# Recognition of a dehydrogenase domain by a minibinder

The target is the 3-hydroxyacyl-CoA dehydrogenase NAD binding domain-containing protein of a Marinimicrobia bacterium.

Target sequence: MGMEIKKVAVLGTGVMGSQIAAHLTNAGIKVFAFDMTQEVASEGLENCKKLKPSPYYNFKSSDLITACNYSDHLDRIKECDWVVEVISERLDWKQELYKKIIPYISDDCIVTSNTSGISLQNLSKGLPEDFLNKFFITHFFNPPRYMKLVEIISSDKTNMKLVEIMDYFLTDIL

Starting binder sequence: QITRIRVLPLGSKRARVEFYYSDGTKSEFEASPGDLEARLAPPLEDMDSARRRAILSAIVKRVEDFDNVKAIRLIVR

Predicted starting complex, target first:
């Protein structure tokens, strides 16, 4: 796989999701940041700009972020190289979201959850195998800009070539 | 410096832990969950306390849930 990560969908604009989105723009990555409504997504991104210490190297990079919602903008996921799920730690909500996005995930797209407390086995139940081949955990620590740790957790079904692409991105690009 | 930590399950309650260093060297050990924290502490002693606690918590927590896990990799930047 010669894929490069250039566009990312961040699902959830809470404290961690908005900071991950901001930090991705520090590396020049275009971000589609999703929440339940356009207003919630925009508010999360604005609240992120007020955090101390700042998640942004330079606030101008926030121009790379487009606020989106799950009702109107799921088609933007077709453009993405990586989808990172950063919603509430509810197994049922996460699995519902995965089923909703599956039709939009391109063949070369990496999909990850930022979960700290839900097992990969439980997240994976009932999902199609071609999704699970693209699926693993990338757990960022708060704050993502400064806490330069990322945990990658893969399953027996995970295509390990995608893990190596993510490792390179997190180590050398981000 | 440590740049990566890999944790590879060896059956249900054992793991191999690999440390990768910026000079290209590597060290490793095998442990059970009960030994894991003690075996991790010496390689991490020169890190700041917040980073060390995050690494220890992450590894110990994930080892308790090895079902359907092929590998854990912690990138340390």
């Amino acid at each position: 796989m010669g894929m490069e990560i250039k566009k990312v969908a961040v699902l959830g604009t809470g404290v961690m999701g908005s900071q991950i989105a901001a930090h991705l723009t520090n590396a020049g990555i275009k971000v589609f940041a999703f929440d339940m409504t356009q207003e919630v997504a925009s508010e999360g991104l604005e609240n992120c700009k007020k955090l101390k210490p700042s998640p942004y190297y330079n606030f101008k990079s926030s121009d790379l972020i487009t606020a989106c919602n799950y009702s109107d903008h799921l088609d933007r996921i077709k453009e993405c190289d990586w989808v990172v799920e950063v919603i509430s730690e509810r197994l049922d909500w996460k699995q519902e979201l995965y089923k909703k996005i599956i039709p939009y995930i391109s063949d070369d797209c990496i999909v990850t959850s930022n979960t700290s407390g839900i097992s990969l086995q439980n997240l994976s139940k009932g999902l199609p195998e071609d999704f699970l081949n693209k699926f693993f955990i990338t757990h960022f620590f708060n704050p993502p800009r400064y806490m330069k740790l990322v945990e990658i957790i893969s399953s027996d079904k995970t295509n390990m070539k995608l893990v190596e692409i993510m490792d390179y991105f997190l180590t050398d690009i981000l | 410096q440590i740049t990566r930590i890999r944790v590879l399950p060896l059956g249900s309650k054992r793991a191999r832990v690999e440390f990768y260093y910026s000079d290209g060297t590597k060290s490793e050990f095998e442990a059970s969950p009960g030994d894991l924290e003690a075996r991790l502490a010496p390689p991490l002693e020169d890190m700041d306390s917040a980073r060390r606690r995050a690494i220890l918590s992450a590894i110990v927590k994930r080892v308790e849930d090895f079902d359907n896990v092929k590998a854990i990799r912690l990138i340390v930047r």

All structures here are computed, so every effect on binding is a prediction rather than a measurement.

## The pairing strand and its surroundings

The first round makes two changes in the binder's fourth strand, K70->W and V76->Y. K70 forms a backbone hydrogen bond with target S154 and rests against S155, while V76 touches target L149. The pair is worth a look, because it is predicted to impair binding severely. No reliable bound arrangement emerges, so contacts cannot show which change is responsible. The starting design stays.

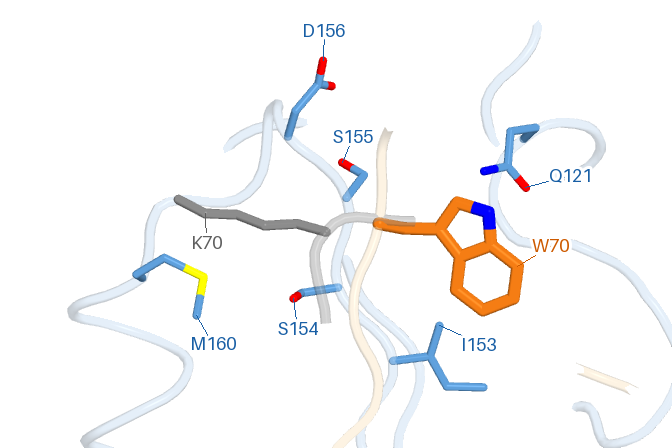
K70->W is shown near target I153, S154 and S155, with the old side chain gray, the new one orange and target residues blue. These views use one predicted model apiece and draw its polar contacts as dashes; some don't hold up in repeat predictions, and the text doesn't count them.

R51->F replaces an arginine in the binder's second helix that hydrogen-bonds to the backbone of target K148. Our model suggests that the change has little effect on recognition. The ring lies against target M147, K148 and L149, so nonpolar contact may make up for the lost bond. R51 is retained.

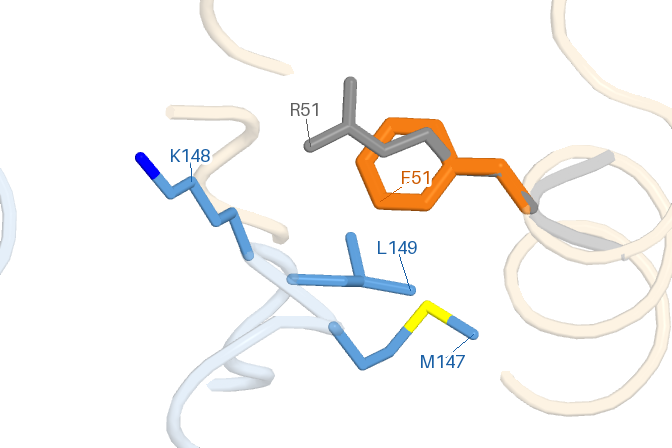
R51->F is shown beside target M147, K148 and L149.

N68->S shortens a binder loop residue that touches target Q121. Predicted binding improves greatly, and this becomes the best design so far. Serine still touches Q121, while binder R62 gains a hydrogen bond to the backbone of target I118, and binder I72 and L74 reach target E151 and L149, respectively. The smaller residue may let the neighboring helix and strand settle more favorably.

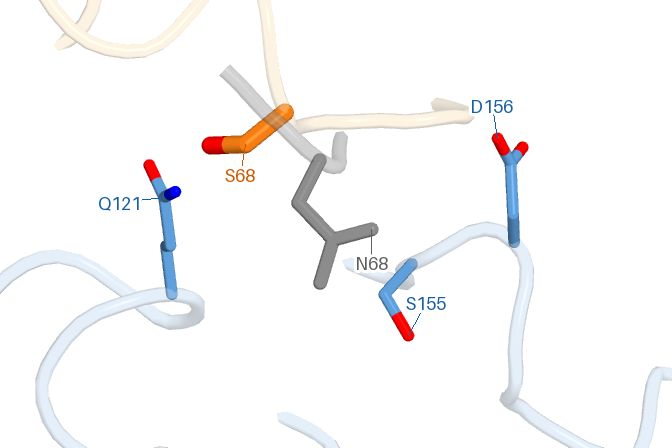
N68->S is shown with target Q121, S155 and D156.

L74->F alters a binder strand residue lying against target L149 and E151. The change merits attention, because it improves modeled binding, and it is carried forward. Phenylalanine keeps the same partners, and binder R51 now also touches target L149. The broad ring probably covers this patch more fully than leucine does.

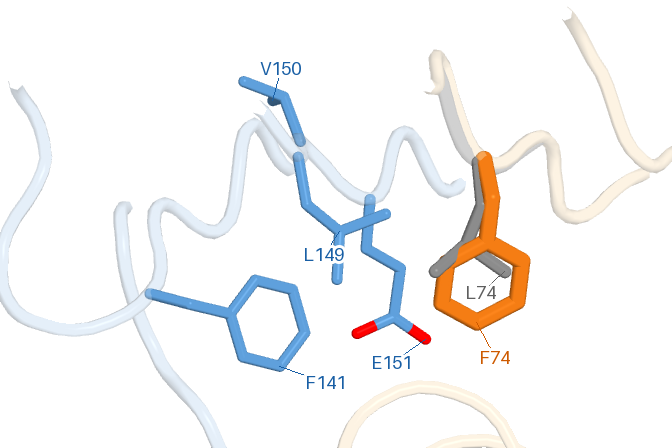
L74->F is shown among target F141, L149 and E151.

A50->R lengthens a binder helix residue that only grazes target M147. Our model suggests that recognition stays about the same. Arginine makes fuller contact with M147, but apparently there is little to gain from it, and A50 stays.

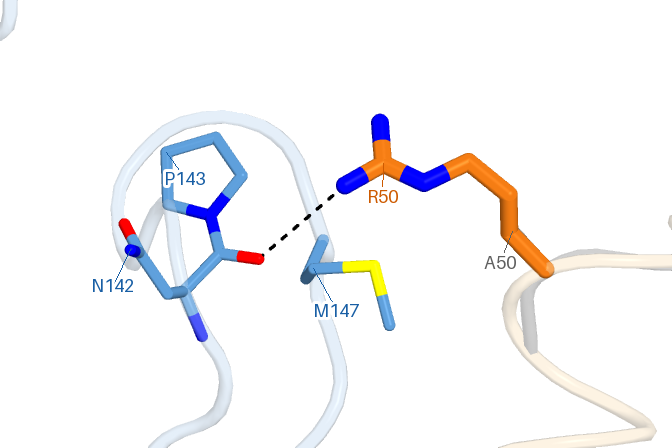
A50->R is shown near target N142, P143 and M147.

## The binder's terminus and strand side chains

R77->Q changes the binder's terminal residue, which pairs with the backbone of target K148, leans on that residue and hydrogen-bonds to the backbone of target L174. Binding with glutamine is predicted to worsen, so arginine stays. Q77 keeps the K148 contacts but bonds to the backbone of target L170 in place of L174, and binder R62 loses its bond to target T115. Arginine's reach and its several hydrogen-bond donors may better suit the carbonyls here.

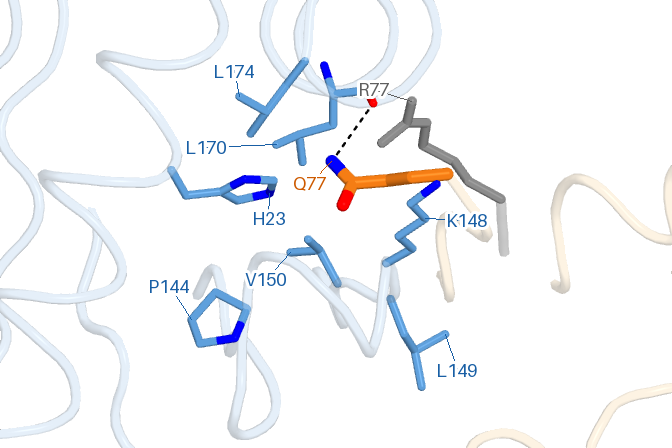
R77->Q is shown with target K148, L170 and L174.

R73->K exchanges a binder arginine that pairs with the backbone of target I152 and forms salt bridges with E164 and D167. The exchange is instructive, because it hardly moves predicted binding. Lysine preserves the backbone bond and the D167 bridge, which suggests that the lost bridge to E164 contributes little. The change is not adopted.

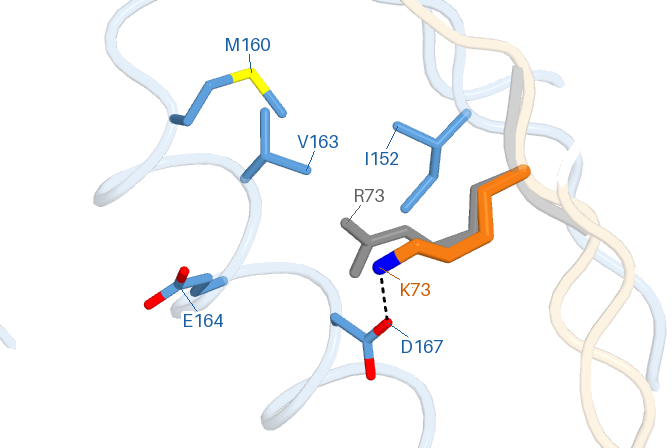
R73->K is shown beside target I152, E164 and D167.

I72->A trims a binder side chain that sits against target E151 and I153. Our model suggests that this hinders recognition, and I72 is kept. Alanine scarcely reaches the target strand, and binder R51, R62 and D65 also lose contacts. Isoleucine's bulk probably both fills space and steadies the neighboring helix.

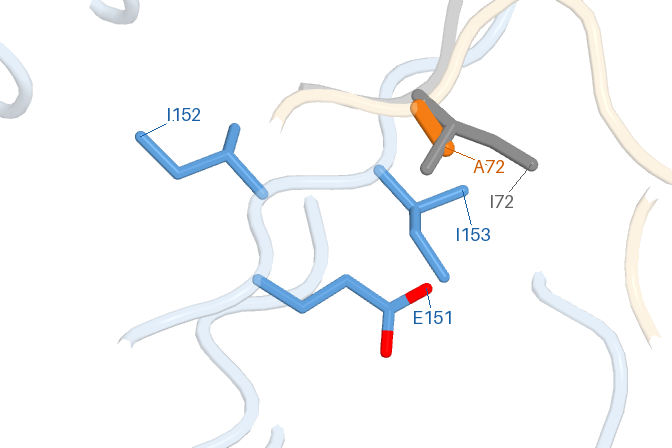
I72->A is shown opposite target E151, I152 and I153.

K70->L and I75->T come together. Binder K70 pairs with target S154 and touches S155 and D156, while binder I75 pairs with target V150 and nestles among I152, D167 and L170. Computed binding worsens sharply, and neither change is kept. The backbone bonds survive, but L70 loses D156, and T75 loses I152 and D167. A smaller, polar residue in the largely nonpolar site around position 75 is a plausible cause, though the round does not separate the two changes.

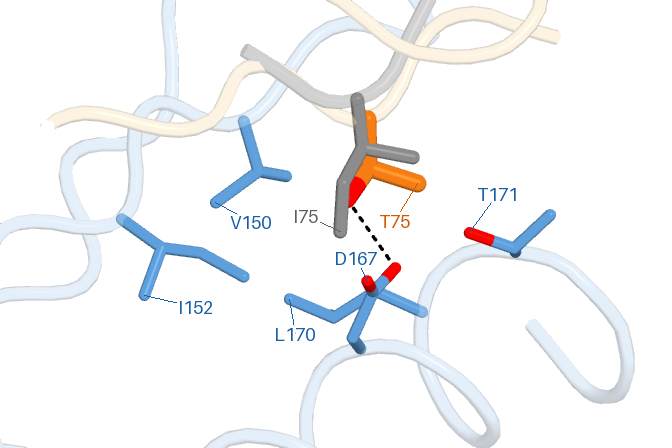
I75->T is shown among target V150, I152, D167 and L170.

## Across the helix and strand

The next round combines D65->Q and R73->I. Binder D65 touches target S119, and binder R73 has its backbone bond to target I152 and its bridges to E164 and D167. The combination deserves a look, because it improves predicted binding, and both changes enter the best design so far. Q65 adds a hydrogen bond to the backbone of target G117. I73 keeps only the backbone pairing, while binder I75 and R77 gain contact with target T171. The new bond may help, as may isoleucine's preference for strands, but neither change can take the credit alone.

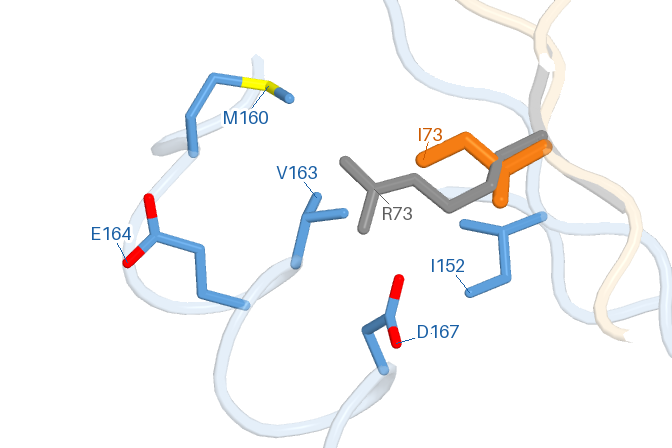
R73->I is shown with target I152, E164 and D167.

Q65->M and R77->M put methionine at two polar binder positions. Q65 bonds to the backbone of target G117, and R77 now bonds to the backbones of target L170, T171 and L174, besides pairing with K148. Our model suggests that the pair strongly hinders recognition, and it is dropped. Both methionines touch the target, but of those bonds only the K148 pairing remains. Binder R62 also loses its bond to target I118. Nonpolar contact seems a poor substitute for hydrogen bonding at one or both sites.

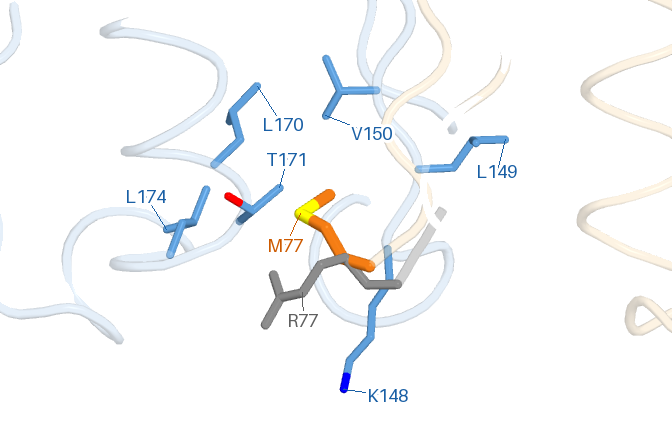
R77->M is shown near target K148, L170, T171 and L174.

F74->Y and V76->W enlarge two binder strand residues. F74 lies against target L149 and E151, whereas V76 only brushes target K148 and L149. Binding is expected to worsen greatly, so both original residues stay. Y74 adds a hydrogen bond to E151 and W76 meets L149, but binder R51 loses its packing against target M147 and L149 and its bond to K148. Crowding at position 76 would fit the first round too, although neither round tests that position alone.

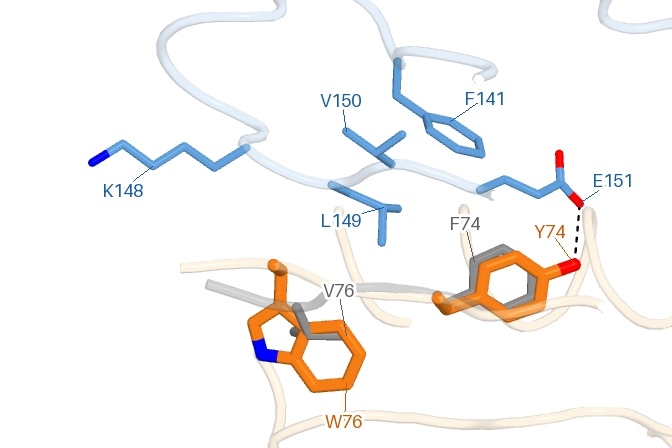
F74->Y and V76->W are shown with target K148, L149 and E151.

A71->E adds a charge to a binder residue that pairs with the backbone of target S154. The change is informative, because modeled binding barely moves. Glutamate makes the same backbone bond and nothing more, so the side chain probably matters little. A71 remains.

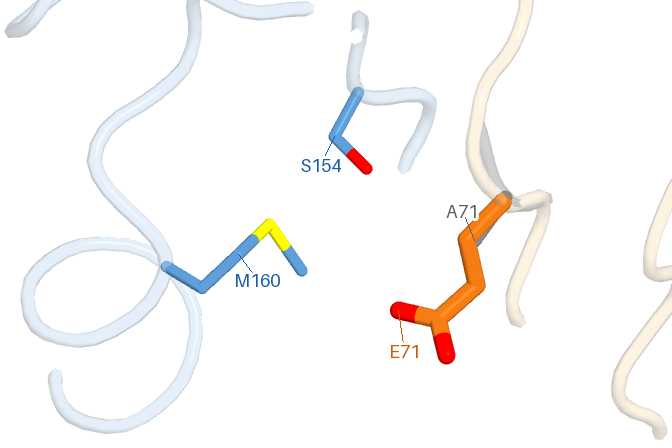
A71->E is shown near target S154 and M160.

## The target's loops and the interface rim

R62->Q shortens a binder helix residue that hydrogen-bonds to the backbones of target T115, S116 and I118 and touches G117 and I153. Our model suggests that this severely hinders recognition, and R62 is kept. Glutamine retains only the I153 contact. Binder Q65 also loses its bond to target G117, and binder A58 parts from target F141. Arginine's long reach and guanidinium group likely anchor the helix to this target loop.

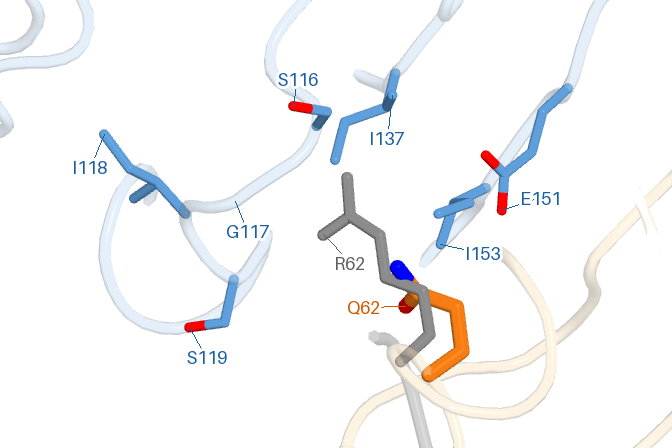
R62->Q is shown with target S116, G117, I118 and I153.

K70->S replaces the binder lysine that pairs with target S154 and now touches S155 and M160. Predicted binding holds, and the change is not adopted. Serine keeps the pairing and adds hydrogen bonds to S154 and S155, but loses M160. The new bonds may do little more than replace bonds to water.

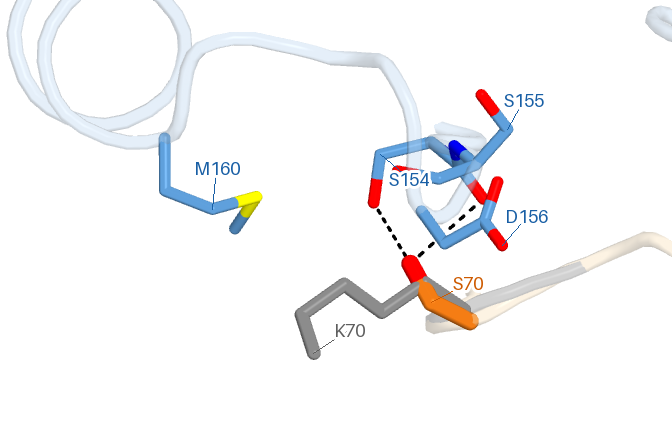
K70->S is shown beside target S154, S155 and M160.

S68->N restores the original binder residue where serine touches target Q121. The reversal is worth examining, because it impairs predicted binding, so S68 stays. Asparagine gains a hydrogen bond to Q121, yet binder I75 and R77 lose contacts with target T171. As in the earlier exchange, this loop position seems to act through the seating of the wider interface.

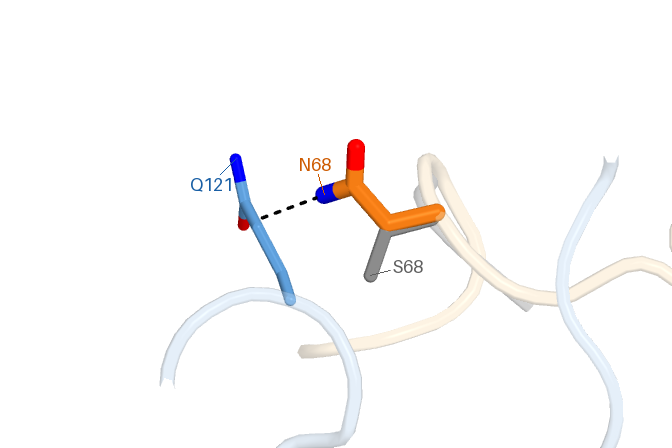
S68->N is shown next to target Q121.

A50->F places a ring where the binder's alanine barely reaches target M147. Our model suggests that recognition is essentially unaffected, and alanine is retained. Phenylalanine also only skims M147, consistent with a peripheral position that has little to offer either ring or arginine.

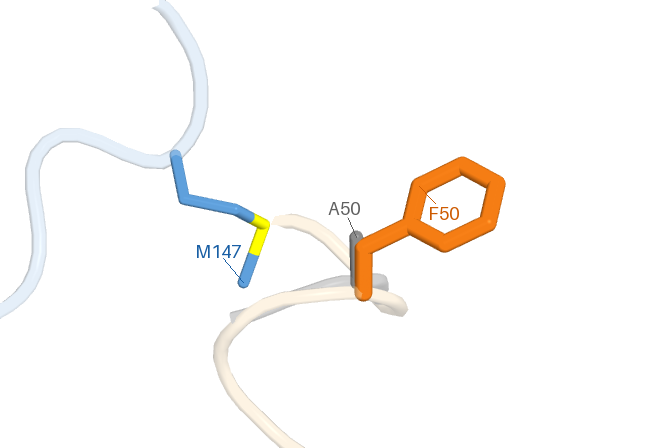
A50->F is shown next to target M147.

## What the target asks of a binder

The best design overall carries D65->Q, N68->S, R73->I and L74->F. It has a confidently modeled interface and is predicted to bind far better than the starting design.

Final binder sequence: QITRIRVLPLGSKRARVEFYYSDGTKSEFEASPGDLEARLAPPLEDMDSARRRAILSAIVKRVEQFDSVKAIIFIVR

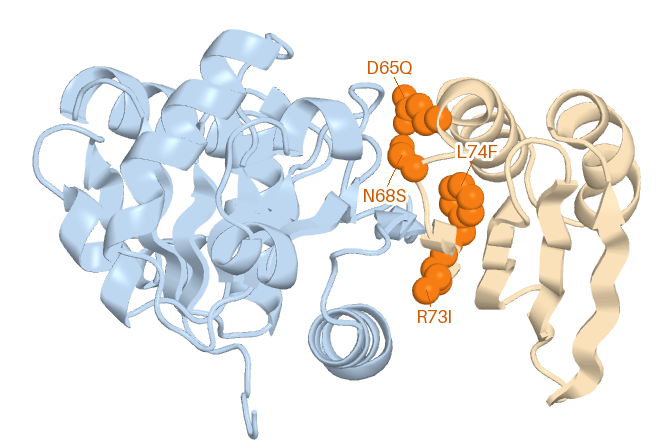
The whole final complex is shown with the target pale blue, the binder pale orange and the side chains that differ from the start as orange spheres.

The predictions favor a binder whose residues 70 to 77 pair, backbone to backbone, along target K148 to S154. Substantial nonpolar side chains support this pairing: isoleucine at 72, phenylalanine at 74 and probably isoleucine at 75. In the preceding binder loop, serine is preferred to asparagine at 68.

Where the target offers free backbone carbonyls, the predictions favor long hydrogen-bond donors. Chief among them is binder R62 at the target's T115 to I118 loop, followed by R77 near target L170 to L174. Q65 and I73 are favored as a pair, and salt bridges from position 73 appear dispensable. The single changes tried at binder positions 50, 51, 70 and 71 make little predicted difference.

The models argue against shortening binder R62, I72 or R77. With less certainty, because the changes come in pairs, they also disfavor threonine at 75, large aromatics at 76, and methionine at 65 and 77. An added hydrogen bond is no assurance of better predicted binding, especially when contacts elsewhere are lost.